Student: How does a binder grip a site where exposed backbone and a few hydrophobic side chains lie among so many carboxylates? Any acid it covers needs a replacement for the water it loses. The target here is ComGF, a competence type IV pilus minor pilin from Coprobacillaceae, and the binder is a nanobody.

The target sequence is: MNNNQDIAVGAKQLADYLLVSKIKTYSEDIGYYDDKGEENTIIFEKRRLVKTPGYEILITDIDDVLFFEKDAYMYMTVTRKNQKYTYMICDLYRKQETYVEE

The starting nanobody is: QVQLVETGGGLVQPGGSLRLSCTASGFTFSNFIMNWVRQAPGKGLEWLSGIYSLGRRIYYADSVKGRFTISRDNAKNTLYLQMNSLQPDDTAVYFCAKAARNYDMEQLTVGDLDYWGQGTQVTVSS

Predicted structure:
């Protein structure tokens, strides 16, 4: 039974979006500028992980999402049916946090 | 520069209530986890509660759960702590503190808090 296969796919898609982006904020939501300079926001609502504008659903049927930083990596933990799945979604060393002096 | 200023402390009888406020300046308040920490006389720092940047996710220490309520108003750059059912062992200096980064709050320690206010005294006396 692949309880997390769709979650893993959504996490990879999110990581791909963030790879080419400039992170604006990353707390309860993620705000970022894409490679065209347009602002996008990743939100959790109605049991879905969603990219806006455009309301692109990345993951469905989830109970919770937590974004957090550890050791200059951004992680996402998704909760479904009392199980938690954690994915590294961004390397912050290569974004703003580790390049202050570059 | 970053400033955090606590107000609302004072003397209250057991069973009473107080509301603390913390006004923030010098940083984008709405981007950061904010926290309340207290220090009773002769004791170490005790983390009480934290609130994520948008106010949707909140954590409490077991010692205050059910009695204290943290909240924030990002339009006013202000953090609040509503304290109900106060008892003498709640007597302490209460500090507002900013987390340095967006950490997992279940793993957060007082060492992860980079800026602190001067504190406000709360005294609960019978």
């Amino acid at each position: 039974m692949n309880n997390n296969q769709d979650i893993a796919v959504g996490a990879k898609q999110l990581a791909d979006y963030l790879l080419v982006s400039k992170i604006k904020t990353y707390s309860e939501d993620i705000g970022y500028y894409d490679d065209k300079g347009e602002e996008n926001t990743i939100i959790f609502e109605k049991r879905r992980l969603v990219k806006t504008p455009g309301y692109e659903i990345l993951i469905t049927d989830i109970d919770d999402v937590l974004f957090f930083e550890k050791d200059a990596y951004m992680y996402m933990t998704v909760t479904r049916k009392n199980q938690k799945y954690t994915y590294m979604i961004c390397d912050l060393y290569r974004k703003q946090e580790t390049y202050v002096e570059e | 520069q970053v400033q955090l200023v606590e107000t609302g402390g004072g003397l209250v009888q057991p069973g009473g209530s107080l509301r603390l406020s913390c006004t923030a300046s010098g940083f984008t308040f709405s981007n950061f986890i904010m926290n309340w920490v207290r220090q009773a006389p002769g004791k170490g720092l005790e983390w009480l509660s934290g609130i994520y940047s948008l106010g949707r996710r909140i954590y409490y220490a077991d010692s205050v759960k059910g009695r204290f309520t943290i909240s924030r108003d990002n339009a006013k750059n202000t953090l609040y702590l509503q304290m109900n059912s106060l008892q003498p062992d709640d007597t302490a200096v209460y500090f507002c503190a900013k987390a340095a980064r967006n950490y997992d709050m279940e793993q957060l320690t007082v060492g992860d808090l980079d800026y602190w206010g001067q504190g406000t005294q709360v005294t609960v006396s019978s």

Tutor: All the structures and binding effects we discuss are computed, and none is measured. Numbering runs sequentially along each chain, with no antibody scheme. Each variant is compared with the template, meaning the best design so far.

Student: What happens with L54N/R56K/N102D in the nanobody?

Tutor: It is predicted to bind far worse. In the template, binder L54 and R56 lie against target E28, R56 pairs with target D29, and N102 hydrogen-bonds to the backbone of target Y26 and F67. The variant has no reliable pose. Aspartate lacks asparagine's donor group, which may matter, but the swaps cannot be separated.

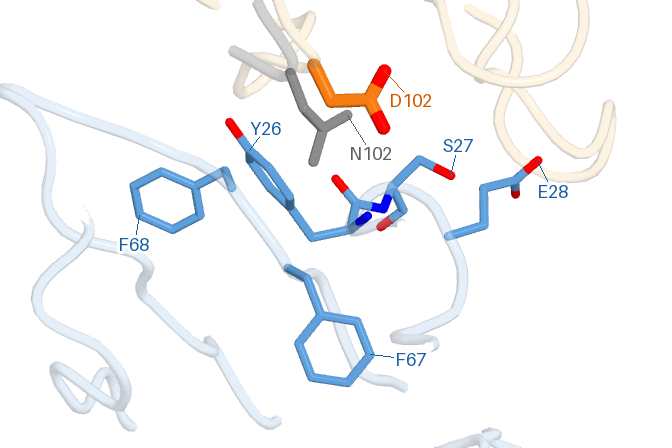
N102D overlaid on the template's pose near target Y26, S27 and F67, with the old side chain gray, the new one orange and target residues blue. The close-ups each come from a single predicted structure, whose polar contacts are dashed; the text counts only contacts that most of the models share.

Student: And G55L?

Tutor: That swap is computed to be highly unfavorable. Binder G55, in CDR2, makes a backbone hydrogen bond to target E28, and with leucine the complex becomes uncertain. The turn probably needs glycine's small size or backbone freedom.

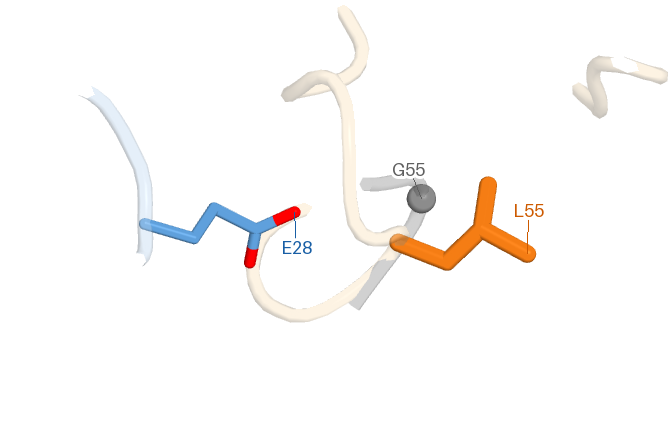
G55L overlaid on the template's pose beside target E28.

Student: What about Y52I?

Tutor: It is expected to be a much weaker binder. The ring of binder Y52 rests against target E28 and L66, whereas the variant finds no convincing placement. A shorter, branched side chain may fail to span the two.

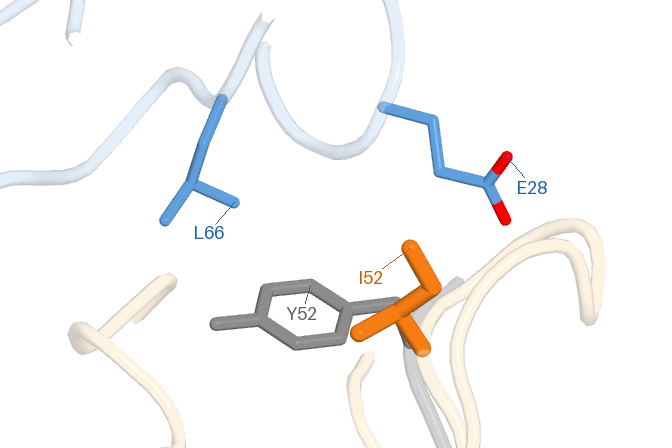
Y52I with target E28 and L66.

Student: How does R57N fare?

Tutor: It is predicted to bind better and becomes the template. Binder R57 forms a salt bridge with target D64 and bonds to the backbone of target V65. Asparagine instead hydrogen-bonds to target E28 and D64, keeping its backbone bond to E28. Nearby, binder N31 gains contact with target T25, while binder R56 loses its pairing with target D29. A compact amide seems to fit between these acids better than a long cation.

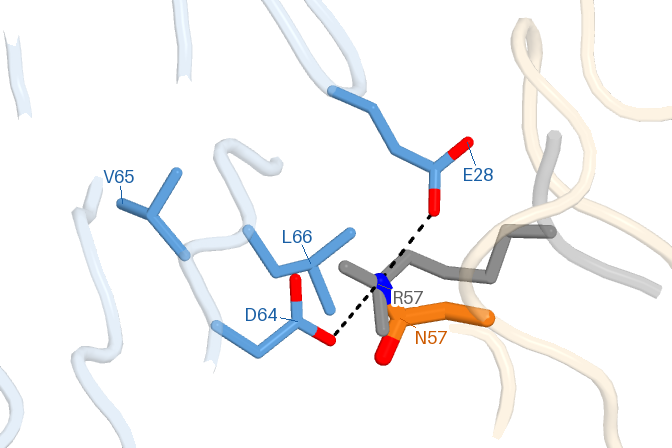
R57N with target E28, D64, V65 and L66.

Student: What does Y52I do on this template?

Tutor: Again it is predicted to bind far worse. The tyrosine still covers target E28 and L66, and isoleucine again leaves no dependable pose, so the apparent need for the ring persists with binder N57.

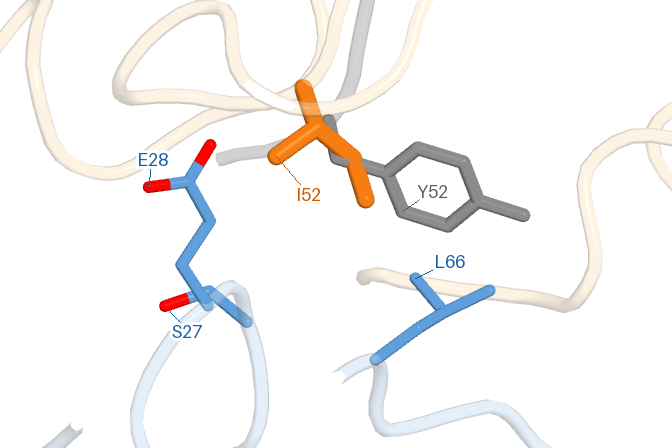
Y52I with target S27, E28 and L66.

Student: And F32Y/L54G/R101A?

Tutor: The combination is computed to be unfavorable. Binder G54 keeps the backbone bond to target E28 but lacks leucine's packing on E28 and D29. Binder A101 only grazes target E69, where arginine makes a salt bridge, and position 32 has no steady contact either way. A new salt bridge from binder E106 to target K84 apparently falls short of compensating.

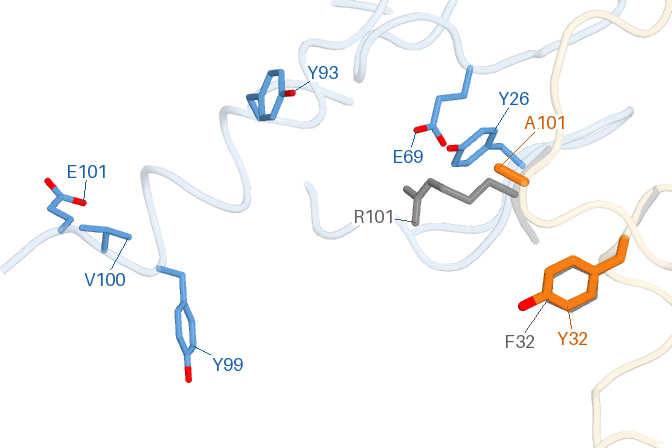
R101A and F32Y with target residues including Y26 and E69.

Student: What comes of T28P/R56K?

Tutor: A much weaker binder is expected. Binder position 28 makes no lasting contact before or after. Lysine at 56 still lies against target E28 and F44, but loses arginine's salt bridge to D64 and its bonds to the backbone of E28 and V65. This suggests that charge cannot replace the guanidinium's spread of donors, though proline could also disturb CDR1.

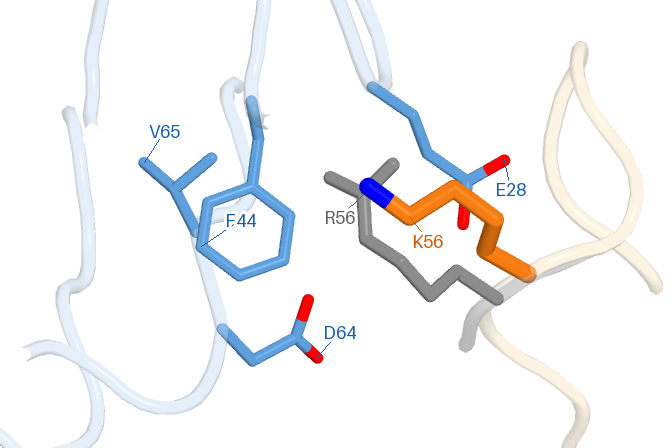
R56K with target E28, F44, D64 and V65.

Student: How about S53N/D104L?

Tutor: This pair is computed to be favorable, and both swaps enter the template. Binder N53 keeps hydrogen bonds to target S27 and the E28 backbone, and also reaches D29. Binder L104 sits against target F68 as aspartate does, and a hydrocarbon plausibly suits that ring better. Either swap, or both, could be responsible.

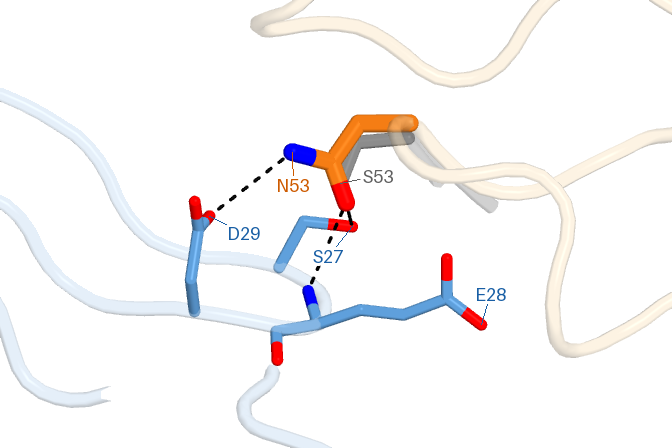
S53N with target S27, E28 and D29.

Student: What is the effect of I33E/I58T/Q107D?

Tutor: The variant is expected to be a stronger binder, and all three swaps carry forward. None of the old side chains steadily touches the target, and of the new ones only D107 brushes target K70. Binder N31 and N53 gain backbone bonds to target T25 and S27, respectively. The effect may be indirect, since contacts at the swapped positions explain little.

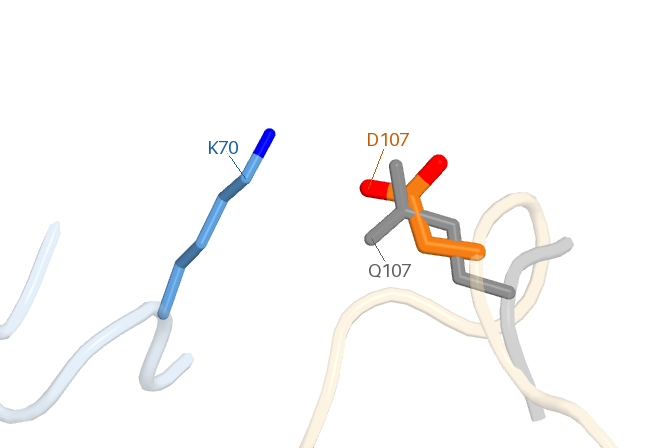
Q107D with target K70.

Student: And N53S/L104D?

Tutor: Reverting those two is predicted to make binding worse. Binder S53 no longer reaches target D29, and D104 puts a charge back against target F68. This agrees with the earlier result, still without separating the positions.

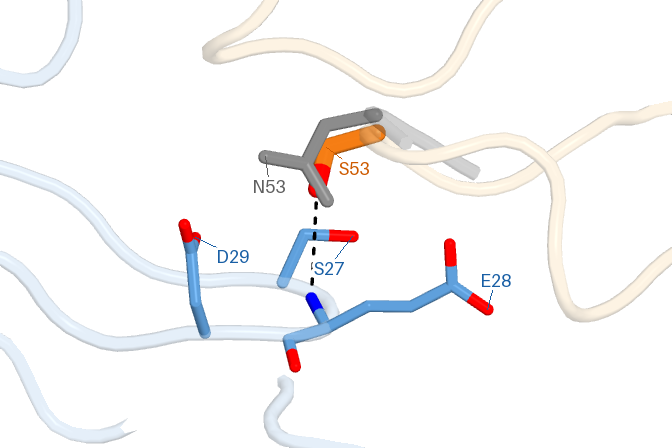
N53S with target S27, E28 and D29.

Student: What does L54G do alone?

Tutor: It is computed to be strongly unfavorable. The backbone bond to target E28 survives, but leucine's packing on E28 and D29 disappears. Binder N53 also loses its backbone bond to target S27, and binder R56 its bond to the E28 backbone. Leucine probably both covers the target loop and steadies CDR2.

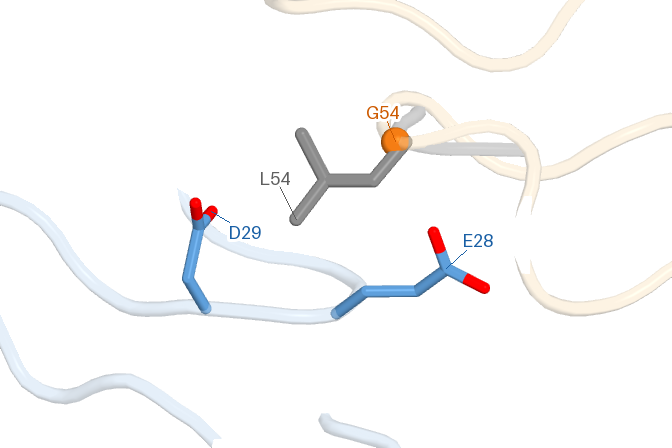
L54G with target E28 and D29.

Student: What about G26N/N102V/L104V?

Tutor: This one is predicted to bind much worse. Binder V102 keeps the main-chain bond with target E69 and touches Y26, S27 and F68, but loses asparagine's bond to the Y26 backbone. Binder V104 still meets F68, and binder position 26 stays out of steady contact. The salt bridge from binder R101 and the backbone bond from binder N31 also go. Losing the amide is one plausible cause among several.

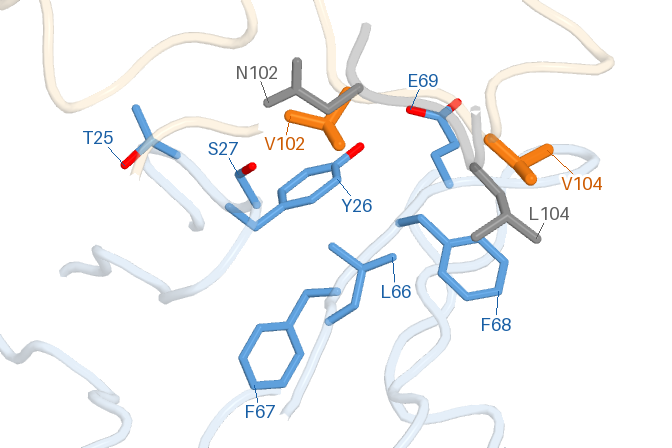
N102V and L104V with target residues including Y26, S27, F68 and E69.

Student: How does T28N/R56F turn out?

Tutor: It is expected to be a far weaker binder. Binder T28 has no steady contact to lose, whereas phenylalanine cannot supply R56's bonds to target D64 and the nearby backbone. That points toward position 56, although the variant's pose is too uncertain to read.

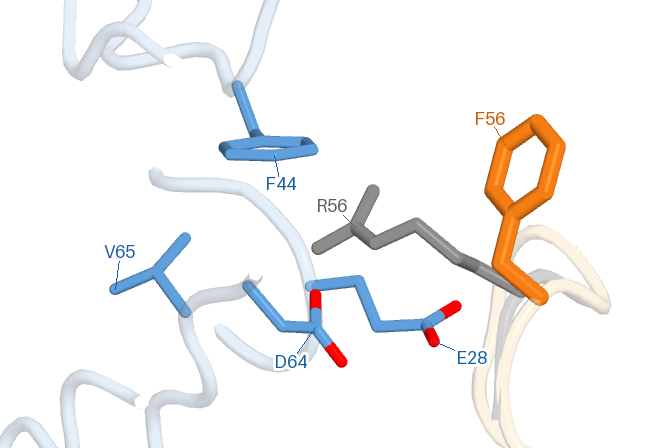
R56F overlaid on the template's pose with target E28, F44, D64 and V65.

Student: And N31H/Y52H/N102D?

Tutor: Together they are computed to be very unfavorable, and no trustworthy complex emerges. The swaps alter the binder's partners for target T25, for E28 and L66, and for the Y26 backbone. Aspartate may be repelled by backbone carbonyls and nearby acids, but again it is not tested alone.

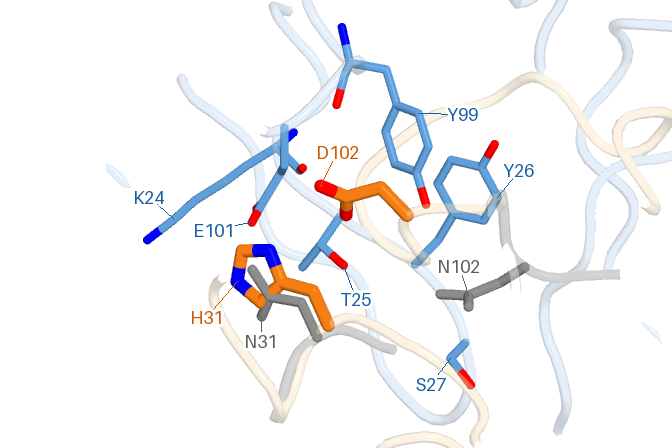
N102D and N31H overlaid on the template's pose near target T25, Y26 and S27.

Student: What happens with L54Y/R56Y/R101L?

Tutor: Binding is predicted to be far worse. The swaps remove the arginines that pair with target D64 and E69, and put bulky rings in the turn around target E28. With no settled pose, crowding and lost charge both remain possible causes.

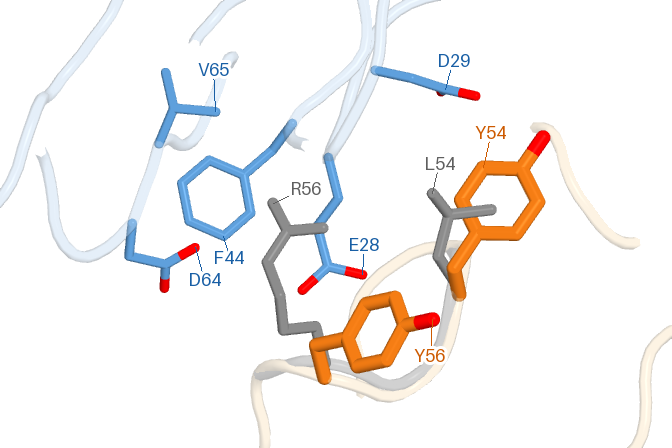
R56Y and L54Y overlaid on the template's pose near target E28, D29, F44 and D64.

Student: How about N53S/N57R/L104D?

Tutor: It is expected to be a much weaker binder, a larger setback than N53S/L104D alone. Binder R57 regains its salt bridge with target D64 but lacks asparagine's side-chain bond to E28. Binder R56 picks up target D29 while losing F44 and its bond to the E28 backbone. Arginine at 57 may therefore displace its neighbor.

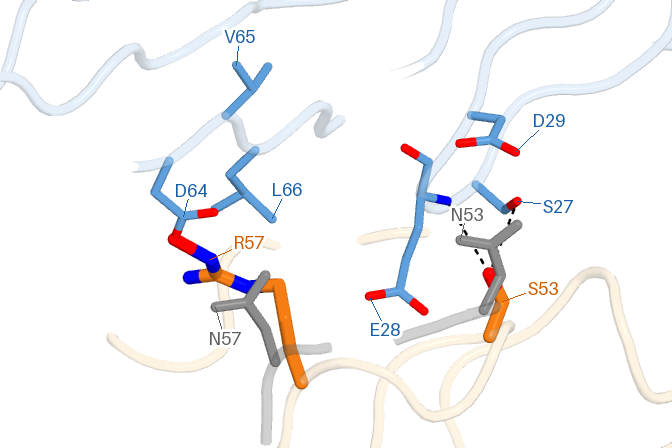
N57R and N53S with target residues including S27, E28, D29 and D64.

Student: What comes of N57Q/R101G/Y103F?

Tutor: It is predicted to bind about equally well, so the template stays. Binder Q57 still hydrogen-bonds to target D64, trading the side-chain bond to E28 for one to the V65 backbone. Binder F103 rests on target E69 as tyrosine does, while G101 gives up the salt bridge there. That bridge looks dispensable, unless the other swaps offset its loss.

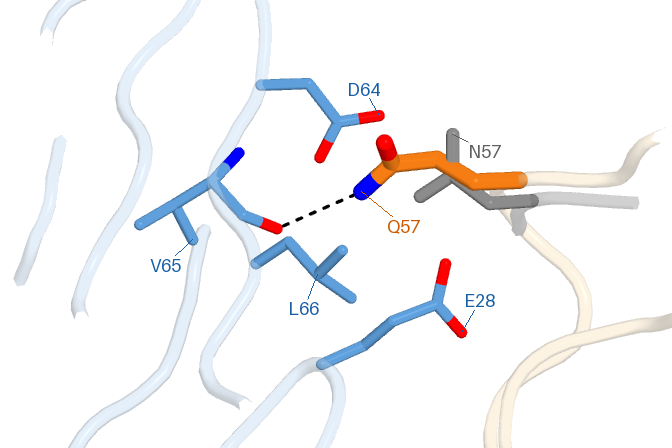
N57Q with target E28, D64, V65 and L66.

Student: And F32M/R56G?

Tutor: The pair is computed to be highly unfavorable and yields no credible pose. Binder F32 has no regular target contact, while glycine removes the whole side chain that reaches target F44, D64 and V65. Every variant replacing R56 fares far worse, though each carries other swaps too.

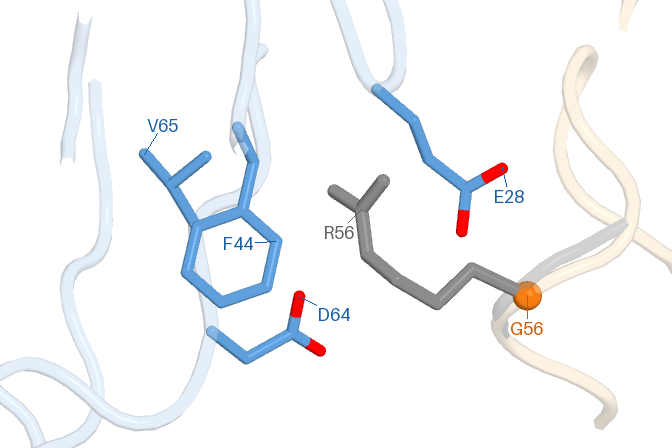
R56G overlaid on the template's pose with target E28, F44, D64 and V65.

Student: Which design is best overall?

Tutor: The template carrying I33E/S53N/R57N/I58T/D104L/Q107D. It is predicted to bind far better than the starting nanobody, and its interface is modelled with confidence.

Its sequence is: QVQLVETGGGLVQPGGSLRLSCTASGFTFSNFEMNWVRQAPGKGLEWLSGIYNLGRNTYYADSVKGRFTISRDNAKNTLYLQMNSLQPDDTAVYFCAKAARNYLMEDLTVGDLDYWGQGTQVTVSS

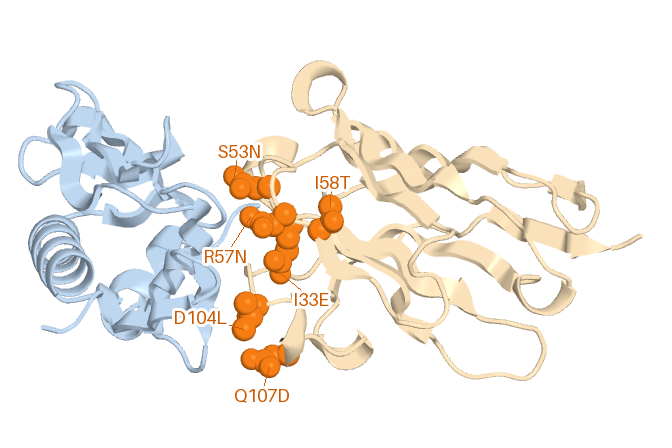
The whole final complex, with the target pale blue, the binder pale orange and side chains that differ from the start as orange spheres.

Student: So what does this target want from a binder?

Tutor: The predictions favor a CDR2 that cradles target E28 with backbone hydrogen bonds from binder positions 54 to 57. That loop does best with tyrosine at 52, leucine at 54, glycine at 55, arginine at 56 and a neutral amide at 57. Asparagine at 53, reaching target D29, is favored together with leucine at 104 against target F68.

Elsewhere, they favor keeping binder N31 against target T25, N102 bonded to the target backbone, and an aromatic ring at 103 on target E69, while position 101 appears more tolerant. They argue against bulk at 55, glycine at 54, isoleucine at 52 and, from combined swaps only, replacing R56 or N102. Although the site is acidic, well-placed hydrogen-bond donors and close packing appear to count for more than added positive charge.